# Designing an antibody against a DUF1488 family protein

The target is a DUF1488 family protein from Burkholderiales.

Target sequence: MTEHDDDPESDFIESPLSQSVFRNGVAVRVEIYGDSRGGWILEIVDAANTSHVWNEHFETDQQALAEALRALDEEPLTFLGRATDRPLN

Starting antibody Fv, numbered sequentially along each chain: VH: EVQLQQPGPVLVKPGASVRMSCKASGYTYNLYLVNWVKQSHGKSLEWIGIILSSGGSTKYNQKFKGKATLTVDTSSSTAYMELNSLTSEDSAVYYCTRKDLPEDGEPVKYYWGQGTSVTVSS VL: DVVLTQTPLSLPVNIGDQASISCKSTKSLVDEDRVASLDWYLQKPGQSPQLLIYLVSNRFSGVPDRFSGSGSGTDFTLKISRVEAEDLGVYYCFQRDYGYTFGSGTKLEIK

All structures and binding outcomes here are computed, not measured.

## Variant 1

Would VH G55W + VL D33H + VL L55F lose grip on the target?

Prediction: No, its grip tightens, and it becomes the incumbent, the best design so far. In CDR-H2, VH W55 packs against target G38 and H57 and hydrogen-bonds to the G38 backbone, where glycine only grazed R37. VL H33 loses a backbone bond with target F22, while VL F55 keeps target R29 but leaves V28. The tryptophan's added surface may help, but no swap is isolated.

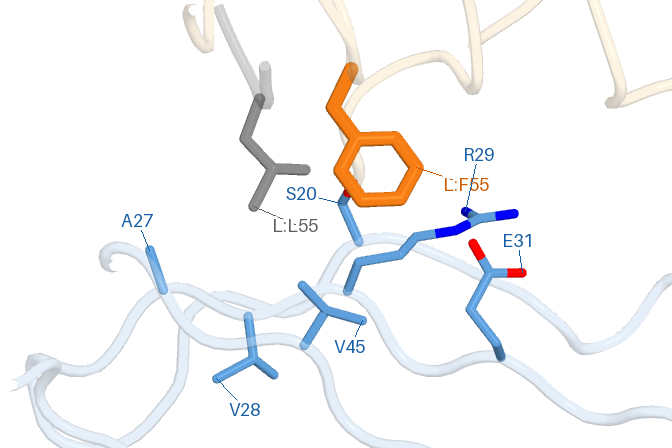
VL L55F near target V28, R29 and V45, with the old side chain gray, the new one orange and target residues blue. Throughout, dashed lines are the polar contacts of just the one model drawn; the discussion ignores those that don't recur across predictions.

## Variant 2

How does VH P102N + VL S37G alter the interaction?

Prediction: It is greatly diminished, and the incumbent stays. VH P102 only brushed target S51 and V53, while VL S37 hydrogen-bonded to target R29. No reliable pose emerges, so any role for that bond or for proline's rigidity is conjecture.

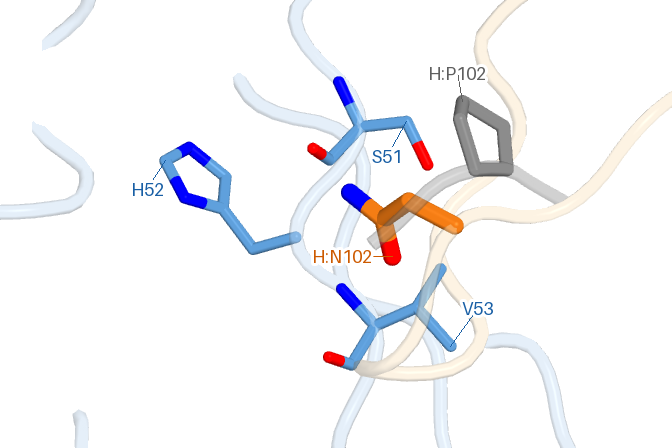
VH P102N, laid onto the earlier pose, near target S51, H52 and V53.

## Variant 3

Is it true that VL Y54G leaves binding unaffected?

Prediction: No, binding rises, and the swap is kept. This framework tyrosine packed against and hydrogen-bonded to target N49; glycine makes no lasting contact. The pose shifts, bringing VH L33, I50 and L52 onto target F12. Removing the ring may allow better hydrophobic packing elsewhere.

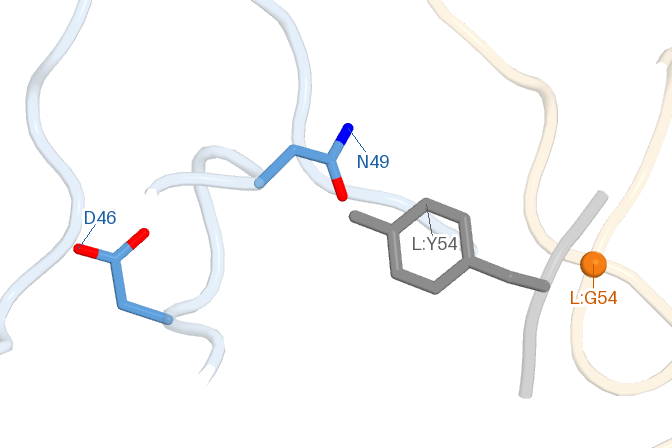
VL Y54G near target D46 and N49.

## Variant 4

Does VH L33K + VH L52P bind more tightly than the incumbent?

Prediction: No, far less tightly, so both swaps are dropped. Both leucines packed against target F12. VH K33 keeps target Y33 and gains I13 and a salt bridge with E14, but leaves F12. VH P52 loses target F12 and I41, and the pose moves. The salt bridge apparently cannot replace the nonpolar packing.

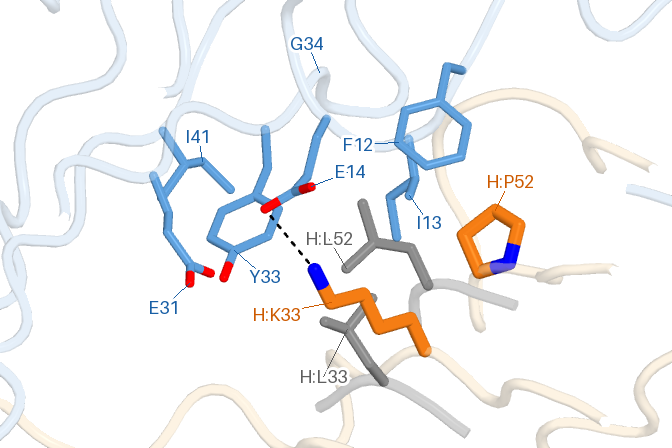
VH L33K + VH L52P near target F12, E14, Y33 and I41.

## Variant 5

What impact does VH L101W + VL N58F + VL R59E have on binding strength?

Prediction: It decreases sharply, and the incumbent stands. VH W101 keeps target V53 and adds Y33 and E43. VL F58 gains packing on target D46 and A47, and VL E59 removes a like-charge approach to target R86. VH E103 loses target N55, but these mostly favorable-looking changes do not explain the drop.

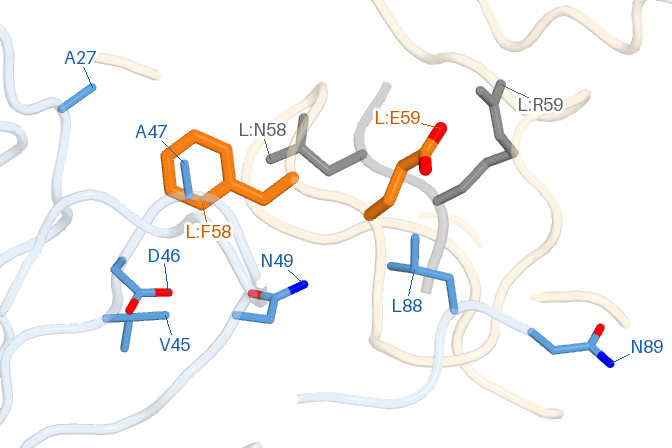
VL N58F + VL R59E near target D46, A47 and N49.

## Variant 6

How would you describe the impact of VL R34Q on binding?

Prediction: Positive, most likely, and the swap is carried forward. In CDR-L1, arginine had no stable contact in the incumbent. Glutamine packs against target Q19 and S20 and hydrogen-bonds to the S20 backbone, suggesting that a shorter, neutral amide suits this strand.

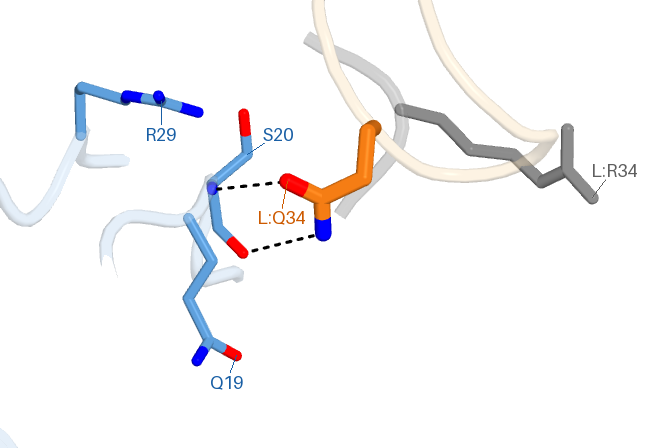
VL R34Q near target Q19, S20 and R29, with the old binder laid onto the new pose.

## Variant 7

Would VH L101W alone loosen the grip?

Prediction: Yes, it loosens, so leucine stays. In CDR-H3, tryptophan retains leucine's contacts with target Y33 and V53 and adds packing and a hydrogen bond to E43. However, VH L33 loses target Y33, so the larger ring may disturb neighboring packing.

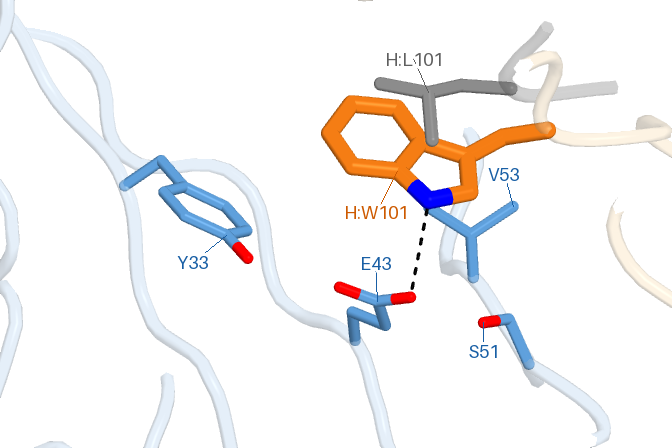
VH L101W near target Y33, E43 and V53.

## Variant 8

How does VH D104T change the interaction?

Prediction: It is essentially unaltered, and the swap is not adopted. Aspartate only skimmed target N55, and threonine has no consistent partner, so this position appears peripheral. VH L33 again loses target Y33, so that loss alone need not be costly.

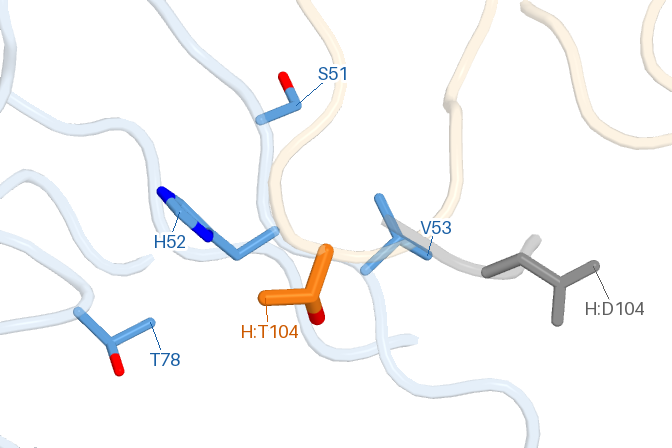
VH D104T near target S51, H52 and V53, with the old binder laid onto the new pose.

## Variant 9

Would binding be unaffected by VH S57D + VL V35I + VL G54K?

Prediction: No, it drops steeply, and the incumbent holds. VH S57 hydrogen-bonded to target D35; aspartate bonds to target S36 instead, but sits near the acidic D11 and D35. VL I35 loses valine's packing and backbone bond with target S20, and VL K54 finds no steady partner. The pose shifts, and VL Q34 also releases target S20. Either repulsion or the lost S20 contacts could be responsible.

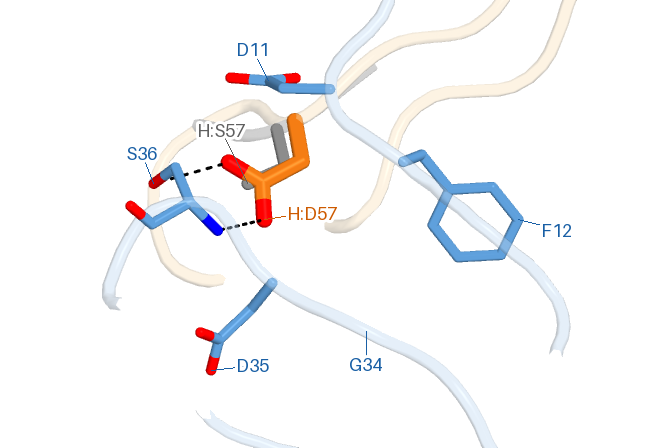
VH S57D near target D11, D35 and S36.

## Variant 10

Does VH L101I bind more tightly than the incumbent?

Prediction: No, much less tightly, so it is set aside. Isoleucine keeps target Y33 but trades V53 for E43. In the shifted pose, VH L33, I50 and L52 all leave target F12. Branching nearer the backbone may be enough to unseat the interface.

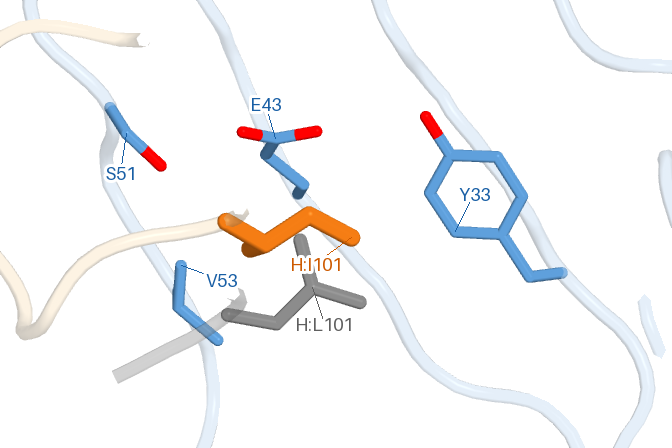
VH L101I near target Y33, E43 and V53.

## Variant 11

What does VH I50W + VH K99R + VH P107M do to binding strength?

Prediction: It falls greatly, and the incumbent remains. VH I50 packed against target F12, VH K99 formed a salt bridge with target E43, and VH P107 had no regular contact. Larger side chains might crowd these sites, but without a dependable pose the cause is unknown.

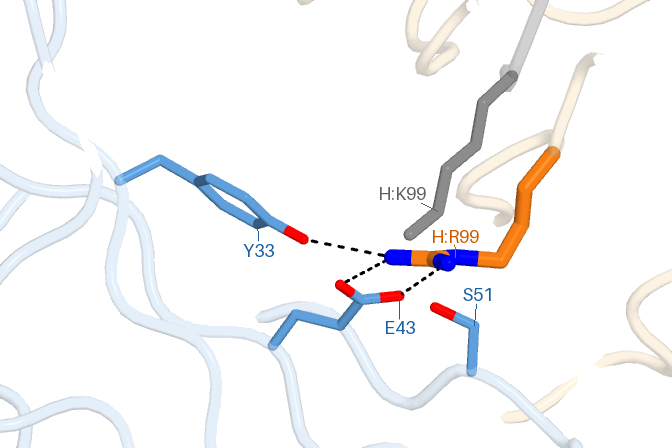
VH K99R near target Y33, E43 and S51.

## Variant 12

How would you rate the effect of VH L101R on binding?

Prediction: Strongly negative, most likely, so the swap is discarded. Arginine keeps target V53 but loses Y33, and VL Q34 loses its bond to target S20. With tryptophan and isoleucine also faring worse, this site seems to favor leucine's particular nonpolar shape.

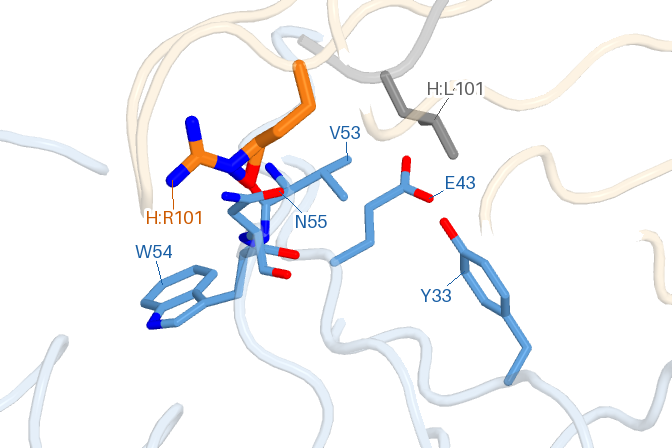
VH L101R near target Y33, E43 and V53.

## Variant 13

Would VH V108Y + VL F55L lose grip on the target?

Prediction: No, its grip stays about the same, and the incumbent is retained. Valine packed against target S51, whereas VH Y108 only grazes that region. VL L55 keeps target R29 but loses V45. Both positions may be tolerant, or their effects may cancel.

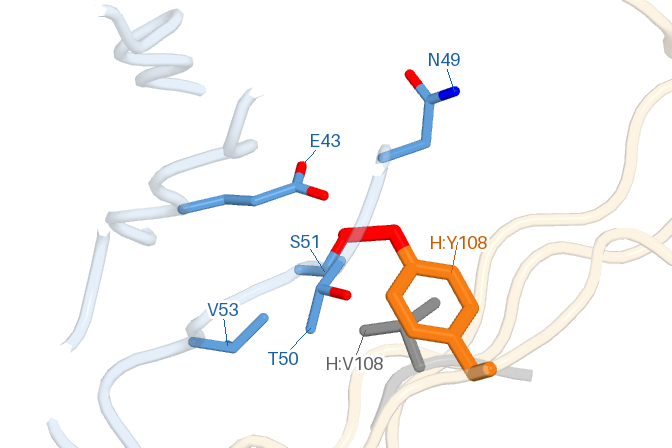
VH V108Y near target N49, T50 and S51.

## Variant 14

How does VH L52G + VL V35A alter the interaction?

Prediction: It is severely diminished, and neither swap is kept. VH G52 loses leucine's packing against target F12 and I41. VL A35 loses its hold on target S20, and the VL Q34 bond there disappears too. Smaller side chains probably leave gaps at one or both patches.

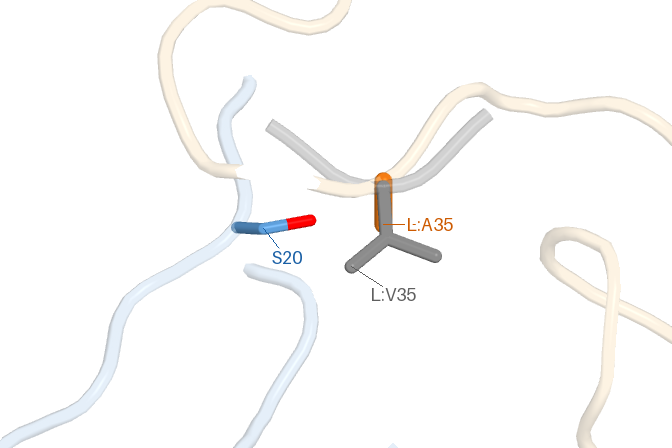
VL V35A near target S20.

## Variant 15

Is it true that VL S61R leaves binding unaffected?

Prediction: No, binding drops, so serine stays. In CDR-L2, serine lightly touched target A48. Arginine puts a positive charge near target R82, and repulsion is a plausible cause.

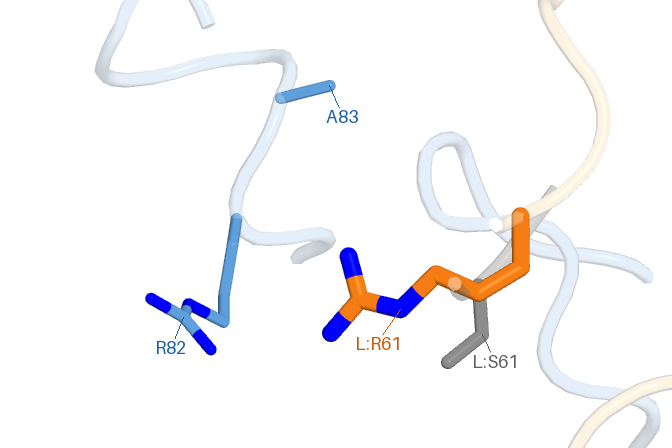
VL S61R near target R82 and A83.

## Variant 16

Does VH S57M bind more tightly than the incumbent?

Prediction: No, less tightly, and the incumbent stands. Methionine packs against target S10, I13 and D35, but gives up D11, F12 and the hydrogen bond to D35. The pose moves, and VL Q34 leaves target S20. As the aspartate variant also hinted, a small, neutral hydrogen-bond donor seems to fit best.

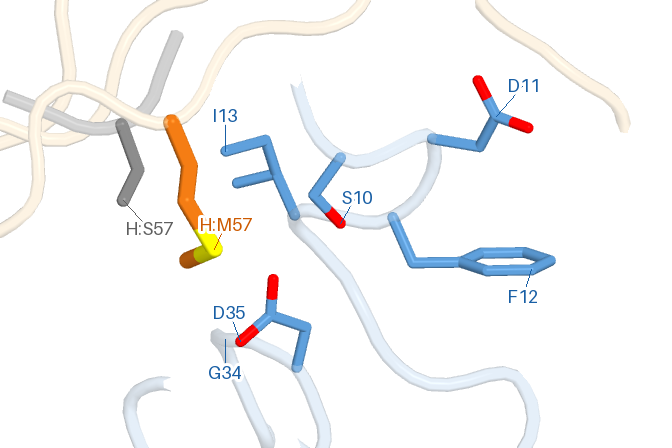
VH S57M near target S10, F12, I13 and D35.

## Variant 17

What impact does VH S54R + VH V108Y have on binding strength?

Prediction: It increases, and both swaps are kept. Serine only brushed target D35, whereas VH R54 hydrogen-bonds to the backbone of target N55. VH Y108 loosens contact with target S51, while VH W55 gains target G34 and I41. Arginine's reach may explain the gain, though neither swap is tested alone.

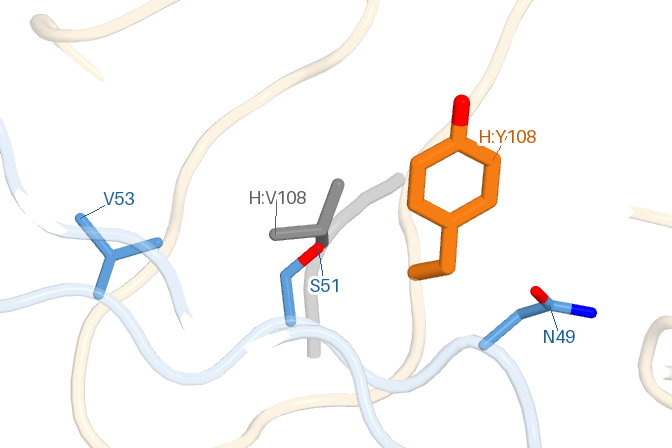
VH V108Y near target N49, S51 and V53.

## The overall best design

Variant 17 is predicted to bind far better than the start, with a confidently modelled interface. It carries VH S54R + VH G55W + VH V108Y and VL D33H + VL R34Q + VL Y54G + VL L55F.

Final sequence: VH: EVQLQQPGPVLVKPGASVRMSCKASGYTYNLYLVNWVKQSHGKSLEWIGIILSRWGSTKYNQKFKGKATLTVDTSSSTAYMELNSLTSEDSAVYYCTRKDLPEDGEPYKYYWGQGTSVTVSS VL: DVVLTQTPLSLPVNIGDQASISCKSTKSLVDEHQVASLDWYLQKPGQSPQLLIGFVSNRFSGVPDRFSGSGSGTDFTLKISRVEAEDLGVYYCFQRDYGYTFGSGTKLEIK

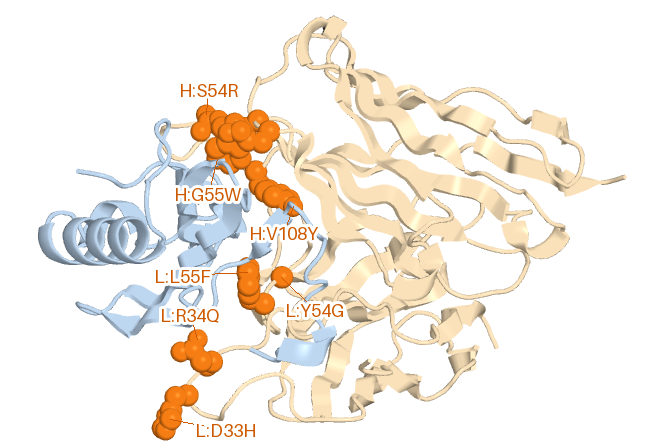
The final complex, with the target pale blue, the binder pale orange and side chains that differ from the start as orange spheres.

## What this target wants

The predictions favor nonpolar VH L33, I50 and L52 around target F12, and specifically leucine at VH 101 against target Y33 and V53. Broad VH W55 covers the surface around target G38, I41 and H57, while small, polar VH S57 bonds to target D35. Neutral VL Q34 and nonpolar V35 hold target S20, and glycine is favored over tyrosine at VL 54.

The best model also pairs VH K59, VH K99 and VL R96 with target E14, E43 and E31, respectively, and long, polar VH R54 with the target N55 backbone, though these contributions are not isolated.

The predictions argue against stripping the packing around target F12, loosening the hold on S20, or placing acid near D11 and D35 or positive charge near R82. An added contact may not pay if it displaces those already there.